# Designing a minibinder for a PIN family toxin

The target is the PIN family toxin component of a toxin-antitoxin system from a Verrucomicrobiota bacterium.

Target sequence: MKRVVCDTNVILSGMLWNGAPRQVLARIEQGKHNLFTSRVLLEELDRVLRYSKFITIFGKAGLGRRDVLRWMVRNSTIVMAKPLDRPVVLADPSDDCVLACAVSASAEAVVSGDKHLLAIHSFRGIPILTTGRFLAVR

Starting binder: SFIEQFVEAAVNGSDASYPKLNRLKRMAKRARESEEDGDDSESRSMRRFLKKLLRILEREDRKHPNNENIKFAIMIIDLLLD

The two are predicted to dock like this:
Amino acid sequence: MKRVVCDTNVILSGMLWNGAPRQVLARIEQGKHNLFTSRVLLEELDRVLRYSKFITIFGKAGLGRRDVLRWMVRNSTIVMAKPLDRPVVLADPSDDCVLACAVSASAEAVVSGDKHLLAIHSFRGIPILTTGRFLAVR
Amino acid sequence: SFIEQFVEAAVNGSDASYPKLNRLKRMAKRARESEEDGDDSESRSMRRFLKKLLRILEREDRKHPNNENIKFAIMIIDLLLD
Repeated sequence: MKRVVCDTNVILSGMLWNGAPRQVLARIEQGKHNLFTSRVLLEELDRVLRYSKFITIFGKAGLGRRDVLRWMVRNSTIVMAKPLDRPVVLADPSDDCVLACAVSASAEAVVSGDKHLLAIHSFRGIPILTTGRFLAVR
Repeated sequence: SFIEQFVEAAVNGSDASYPKLNRLKRMAKRARESEEDGDDSESRSMRRFLKKLLRILEREDRKHPNNENIKFAIMIIDLLLD
């Protein structure tokens, strides 16, 4: 799976802790996958990084908001994501932005830990996978 | 020029702005890699170029304060300067 989109929590978890999200980010850094993002997803990442709990958590890890944003900019390809024609994930509108980016990027996988996205299983032929399942695929 | 074409694409919300933005990211990556090998001439040139581009985009942002494409380009260029 060469072309991928990750939700915000995969990025945050991969930057903070060891585990499957970190391994996904490491594969992207190695060029094994082409990570796609959009303006809306980068703005969401920026917005989430400004929450006090994440400022505290990242501060304890020796990282700032700009370090995470810099990683994302350096390790992704930016696409113009066309909004979906109608809402898909009503419980979390940010999930629709992930799906929109995946469609516009012609992604081969969406990598997520979000239960609402995972419950869809696939969207327009694009599988939605946990980090563990994504790492198991060749 | 690249700057004129990039700024025009950003102002107009053109799809052409994103290939140019991704190209800037690749150029900045090559400049950083060259600096790691002990040659900072490309890095210094890239920083001057990005600073010039940033100043022009900031001027356009003042003219078009509701244009989210300009604000996005500014964010990316600013992060590349880090």

All structures and binding effects here come from computation, not measurement.

## Around the target's Arg39 and Ile78

Which way does binding move when the binder takes Ser14→Asn and Phe72→Val? It is predicted to stay about level, so the starting design remains the template, the best so far. In helix 4, Phe72 rests against the target's Arg39, Leu42 and Ile78, while the smaller valine reaches only Arg39. New packing by the binder's Glu68, Met75 and Leu79 may compensate. Loop residue Asn14 makes no lasting contact.

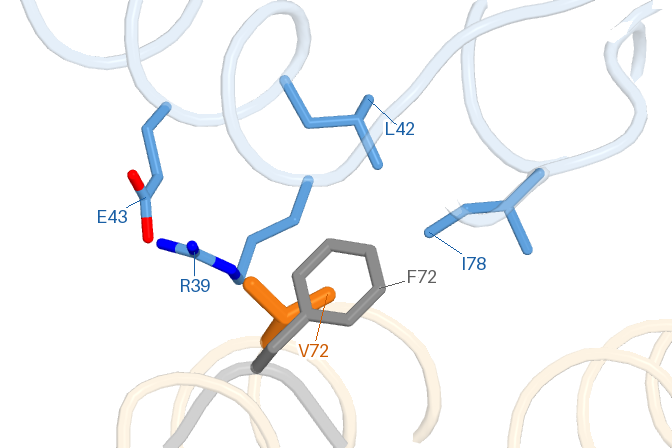
Phe72→Val near the target's Arg39, Leu42 and Ile78, with the old side chain gray, the new one orange and target residues blue. Only one of the repeated predictions is pictured each time, with dashes for its possible hydrogen bonds; the text goes by what most predictions agree on, which may be fewer bonds.

Is the Asn22→His, Lys25→Thr mutant an improvement on the template? No, it is a predicted step backward. From helix 2, Asn22 hydrogen-bonds to the target's backbone at Ile78, and Lys25 does so at Val73 and Ser76. Histidine keeps only the packing against Thr77, and the short threonine just grazes Val73. The lost hydrogen bonds probably account for the decline.

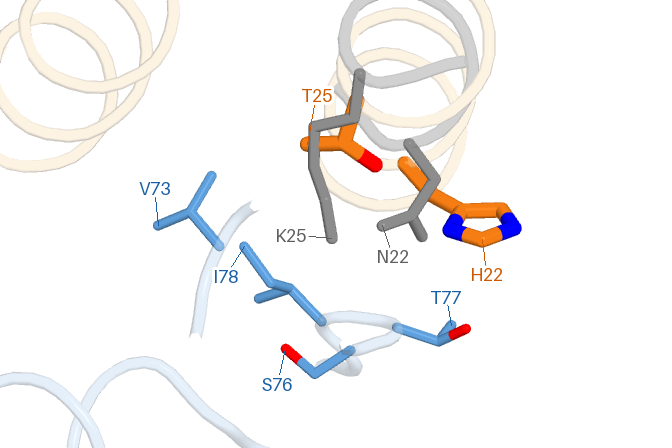
Asn22→His and Lys25→Thr beside the target's Val73, Ser76, Thr77 and Ile78.

Do Arg32→Asn, Phe72→Lys and Leu80→Phe raise binding? They don't; predicted binding falls sharply, and the binder cannot be placed reliably. Lysine would bring a positive charge between the target's Arg39 and its hydrophobic Leu42 and Ile78. That is a plausible cause, though the other replacements may contribute.

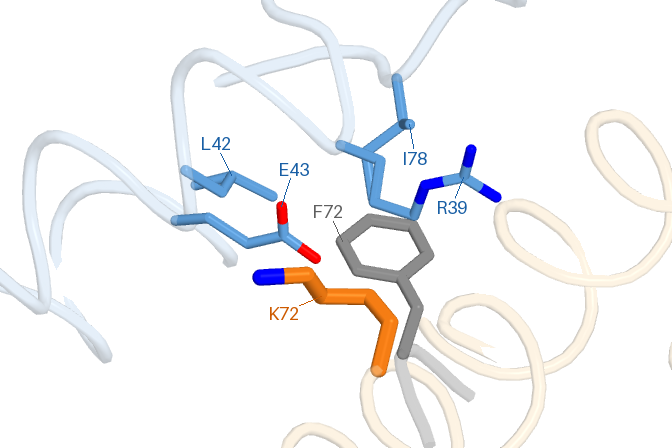
Phe72→Lys near the target's Arg39, Leu42 and Ile78.

Do Asn22→Gly and Arg32→Trp weaken the interaction? Yes, the modelled interaction weakens. Glycine has no side chain to pack on the target's Thr77 or bond to Ile78. Tryptophan in helix 2 removes a like-charge pairing with the target's Arg74, but hardly touches that residue, whereas Arg32 packs against it.

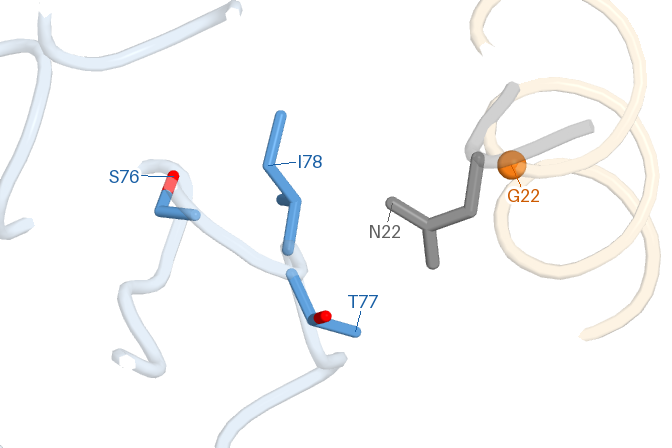
Asn22→Gly beside the target's Ser76, Thr77 and Ile78.

## Helix 4 and the target's helical face

Do Lys25→Glu, Glu68→Lys and Leu79→Lys favor or disfavor binding? They are expected to disfavor it. Glu25 packs on the target's Arg74 but lacks the lysine's backbone hydrogen bonds. The reversal at binder position 68 trades one like-charge neighbor, the target's Glu43, for another, Arg39. Lys79 spreads from the target's Leu69 onto Arg66, Arg70 and Val73, bringing positive charge to a positive patch, and the salt bridge from the binder's Asp78 to Arg66 disappears.

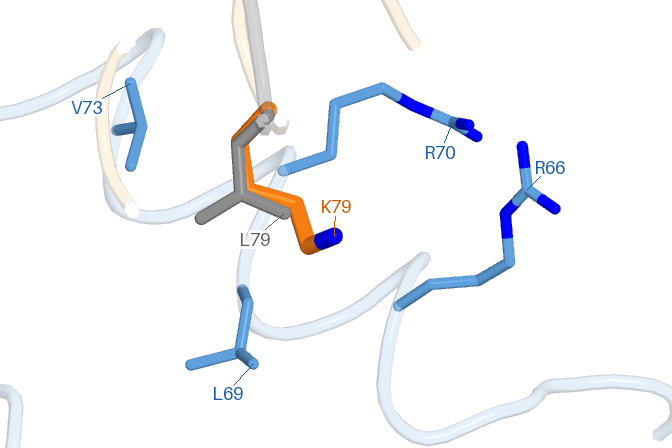
Leu79→Lys among the target's Arg66, Leu69, Arg70 and Val73.

How does binding respond to Ile76→Met and Leu80→Trp? It deteriorates greatly in the prediction. Methionine keeps the isoleucine's contacts with the target's Val73 and Ile78, and tryptophan packs on Val73, which leucine only brushes. However, the binder's Lys25 loses its hold on Val73, and Arg32 stops packing on the target's Arg74. Extra bulk in helix 4 may be crowding out helix 2.

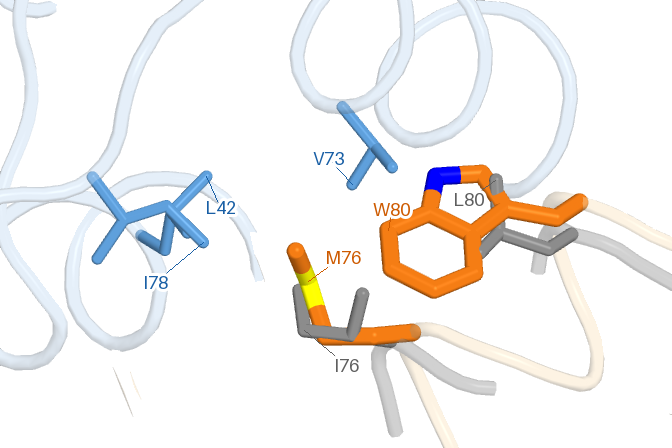
Ile76→Met and Leu80→Trp near the target's Val73 and Ile78.

Does the Phe6→Leu, Asp37→Ala, Met75→Phe mutant improve on the template? Yes, it is a predicted improvement and becomes the new template. Binder positions 6 and 37, in helices 1 and 2, stay clear of the target. Met75 only skims the target's Leu42, whereas phenylalanine packs on Leu69, and the binder's Glu68 no longer sits close to the target's Glu43. Added hydrophobic packing is a likely reason, although no mutant tests Phe75 alone.

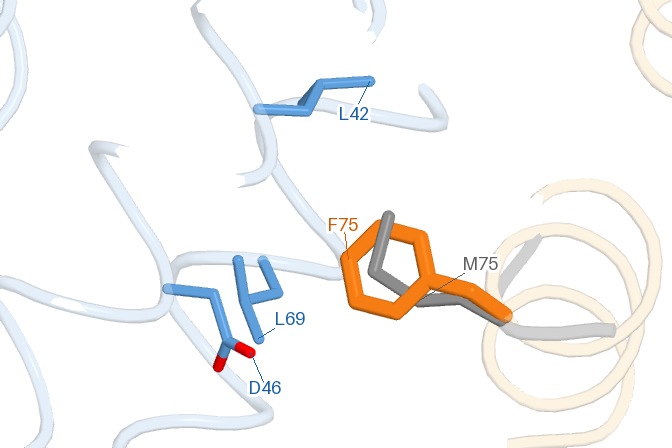
Met75→Phe near the target's Leu42, Asp46 and Leu69.

Do Glu68→Asp and Leu80→Lys raise binding? No, they lower predicted binding steeply. Asp68 gains a backbone hydrogen bond with the target's Arg39, and Lys80 packs on Val73, as leucine does in this template. Yet the binder shifts, and its Tyr18 in helix 2 leaves the target's strand at Ile78, Val79 and Met80. That loss probably outweighs the local gain.

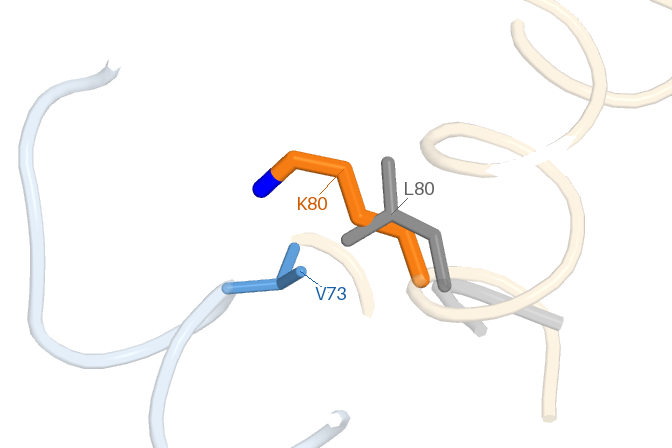
Leu80→Lys beside the target's Val73.

Do Arg32→Phe, Glu68→Leu and Leu80→Tyr weaken the interaction? Yes, according to the prediction. Phe32 loses touch with the target's Arg74, and Leu68, like the glutamate, scarcely meets Arg39. Tyr80 covers the target's Val73 and Arg74, but the binder's terminal Asp82 gives up its salt bridge to Arg70, which may be part of the cost.

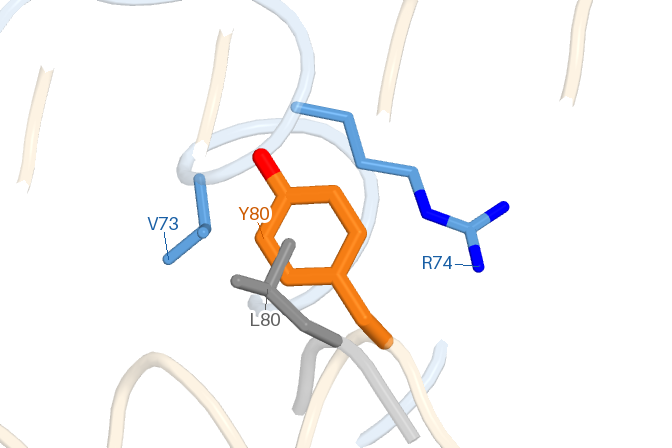
Leu80→Tyr beside the target's Val73 and Arg74.

Do Phe72→Leu and Ile76→Val favor or disfavor binding? They favor it in the model, and this mutant becomes the template. Both smaller side chains let go of the target's Ile78: Leu72 keeps only Arg39, and Val76 only Val73. Meanwhile, the binder's Phe75 takes over the packing on the target's Leu42, and Glu68 settles against Arg39. Trimming these side chains may let helix 4 seat better.

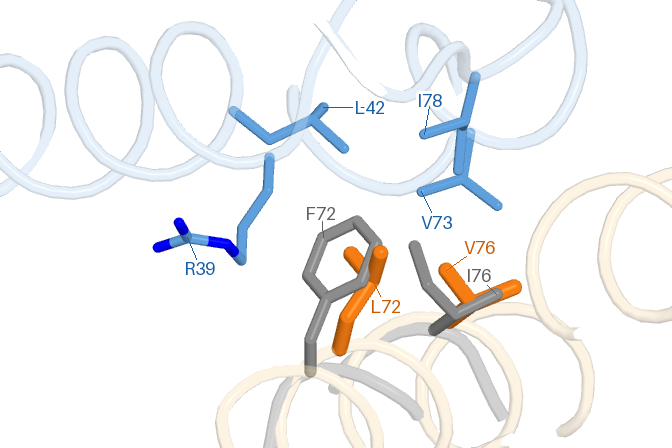
Phe72→Leu and Ile76→Val facing the target's Arg39, Leu42, Val73 and Ile78.

## Position 80 and the binder's periphery

Which way does binding move with Arg59→Glu and Leu80→Gln? Predicted binding drops a long way, and no dependable complex emerges. Glutamine puts a polar group where leucine packs on the target's Val73. Arg59, in helix 3, has no stable target contact, so any effect of reversing its charge is presumably indirect.

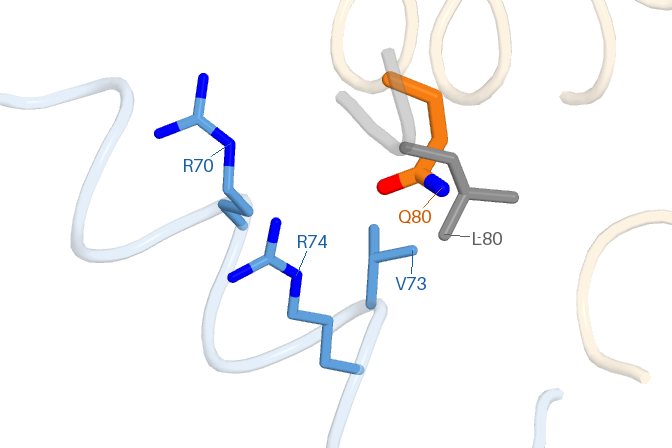
Leu80→Gln near the target's Arg70, Val73 and Arg74.

Is the Glu8→Gln, Glu68→Lys, Leu80→Gln mutant an improvement? No, it is predicted to be a large step backward, with the binder's placement uncertain. Glu8 in helix 1 lies away from the target, but the template's Glu68 forms a salt bridge with the target's Arg39. Lysine would turn that attraction into repulsion, perhaps compounding the change at position 80.

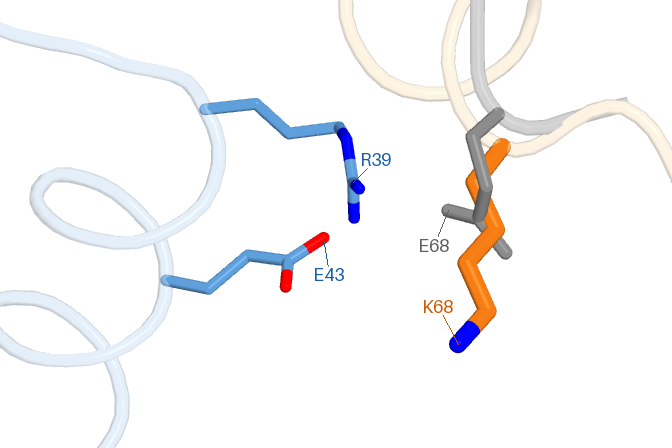
Glu68→Lys between the target's Arg39 and Glu43.

Do Pro19→Val, Arg23→Glu and Leu80→Gln raise binding? They don't; computed binding is flat, and the template stands. Neither helix 2 position holds onto the target, before or after, and Gln80 only brushes the target's Val73 and Arg74. Glutamine can thus be tolerated here, so it seems unlikely to explain the previous two losses by itself.

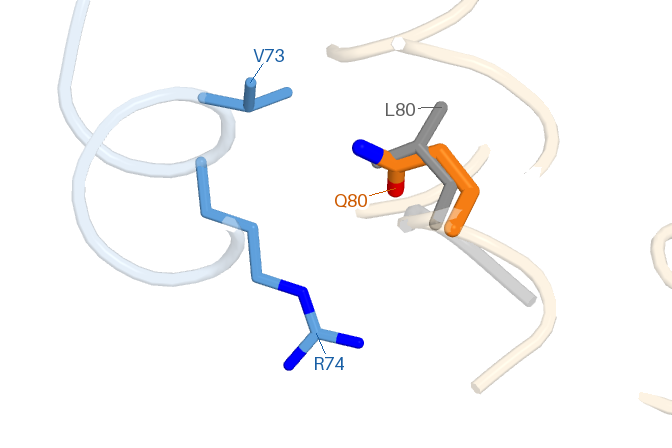
Leu80→Gln beside the target's Val73 and Arg74.

Do Arg47→Asn and Leu53→Ile weaken the interaction? Yes, severely in the prediction, which finds no convincing binding arrangement. Neither helix 3 residue touches the target steadily in the template, so contacts do not explain this. Both new residues are less helix-friendly and might unsettle the fold.

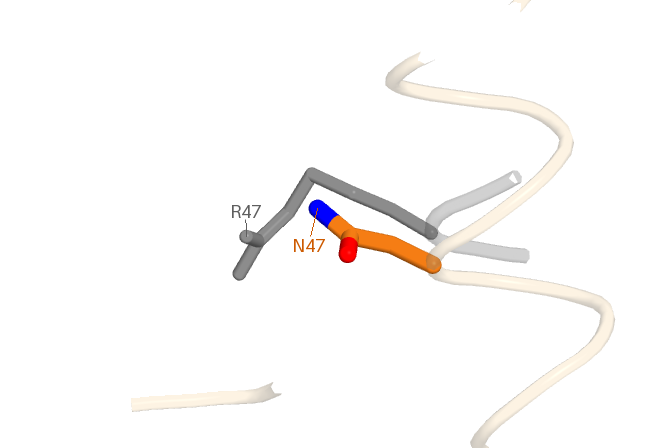
Arg47→Asn, with no target residue close enough to be drawn.

Do Gln5→Asp and Asn67→Ser favor or disfavor binding? They are predicted to do neither, and are not kept. These binder positions, in helix 1 and a loop, make no lasting target contact in either form.

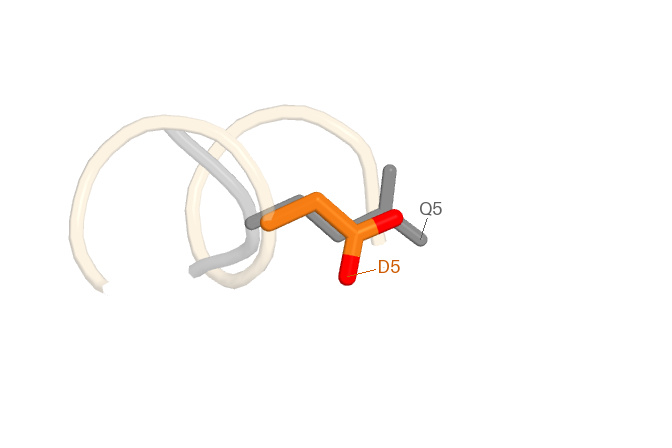
Gln5→Asp, with no target residue near enough to show.

## Around the target's Val73

How does binding respond to Lys25→Leu, Arg32→Leu and Val76→Ile? Predicted binding deteriorates sharply. Leu25 packs on the target's Val73 and Ile78 but cannot make the lysine's hydrogen bonds, while Leu32 keeps the contact with Arg74. Ile76 meets the target's Ile78 instead of Val73. The binder also loses the salt bridge from Glu68 to Arg39 and the packing of Phe75 on Leu42 and Leu79 on Arg70, suggesting that helix 4 sits less well.

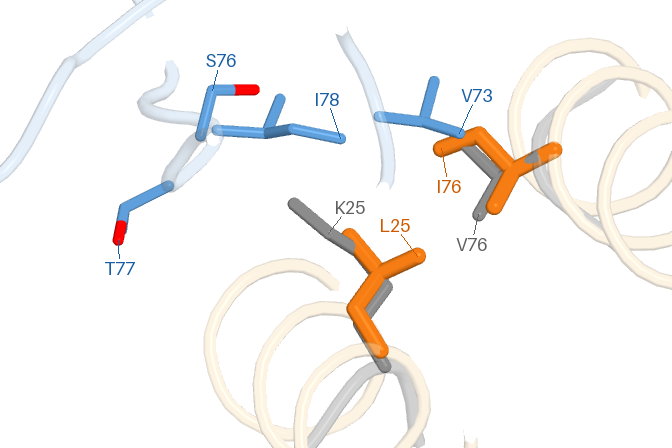
Lys25→Leu and Val76→Ile near the target's Val73, Ser76 and Ile78.

## What this target wants

The best design by prediction carries Phe6→Leu, Asp37→Ala, Phe72→Leu, Met75→Phe and Ile76→Val.

Final binder: SFIEQLVEAAVNGSDASYPKLNRLKRMAKRARESEEAGDDSESRSMRRFLKKLLRILEREDRKHPNNENIKLAIFVIDLLLD

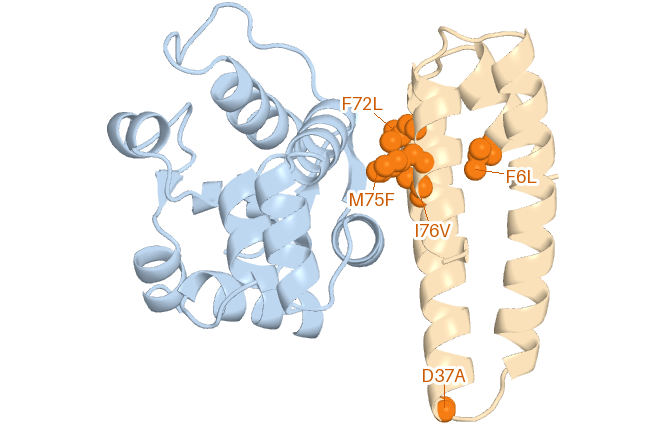
The whole final complex, with the target pale blue, the binder pale orange and side chains that differ from the start as orange spheres.

In the binder's helix 2, the predictions favor aromatic Tyr18 against the target's Ile78–Met80 strand, with Asn22 and Lys25 hydrogen-bonding to the target's backbone. Arg32 is worth keeping despite its like charge with the target's Arg74, since every mutant replacing it fares worse, though always alongside other replacements.

In helix 4, they favor modest hydrophobic side chains at 72 and 76, phenylalanine at 75, and leucine at 79 and 80, together covering the target's Arg39, Leu42, Leu69 and Val73. Around this patch, the binder's acidic Glu68 pairs with the target's Arg39, Asp78 with Arg66, and Asp82 with Arg66 and Arg70.

The predictions argue against lysine on the target-facing side of helix 4, extra bulk at 76 and 80, and giving up helix 2's hydrogen bonds. Even helix 3, away from the interface, calls for caution. Because every mutant combines replacements, these preferences for individual positions remain inferences.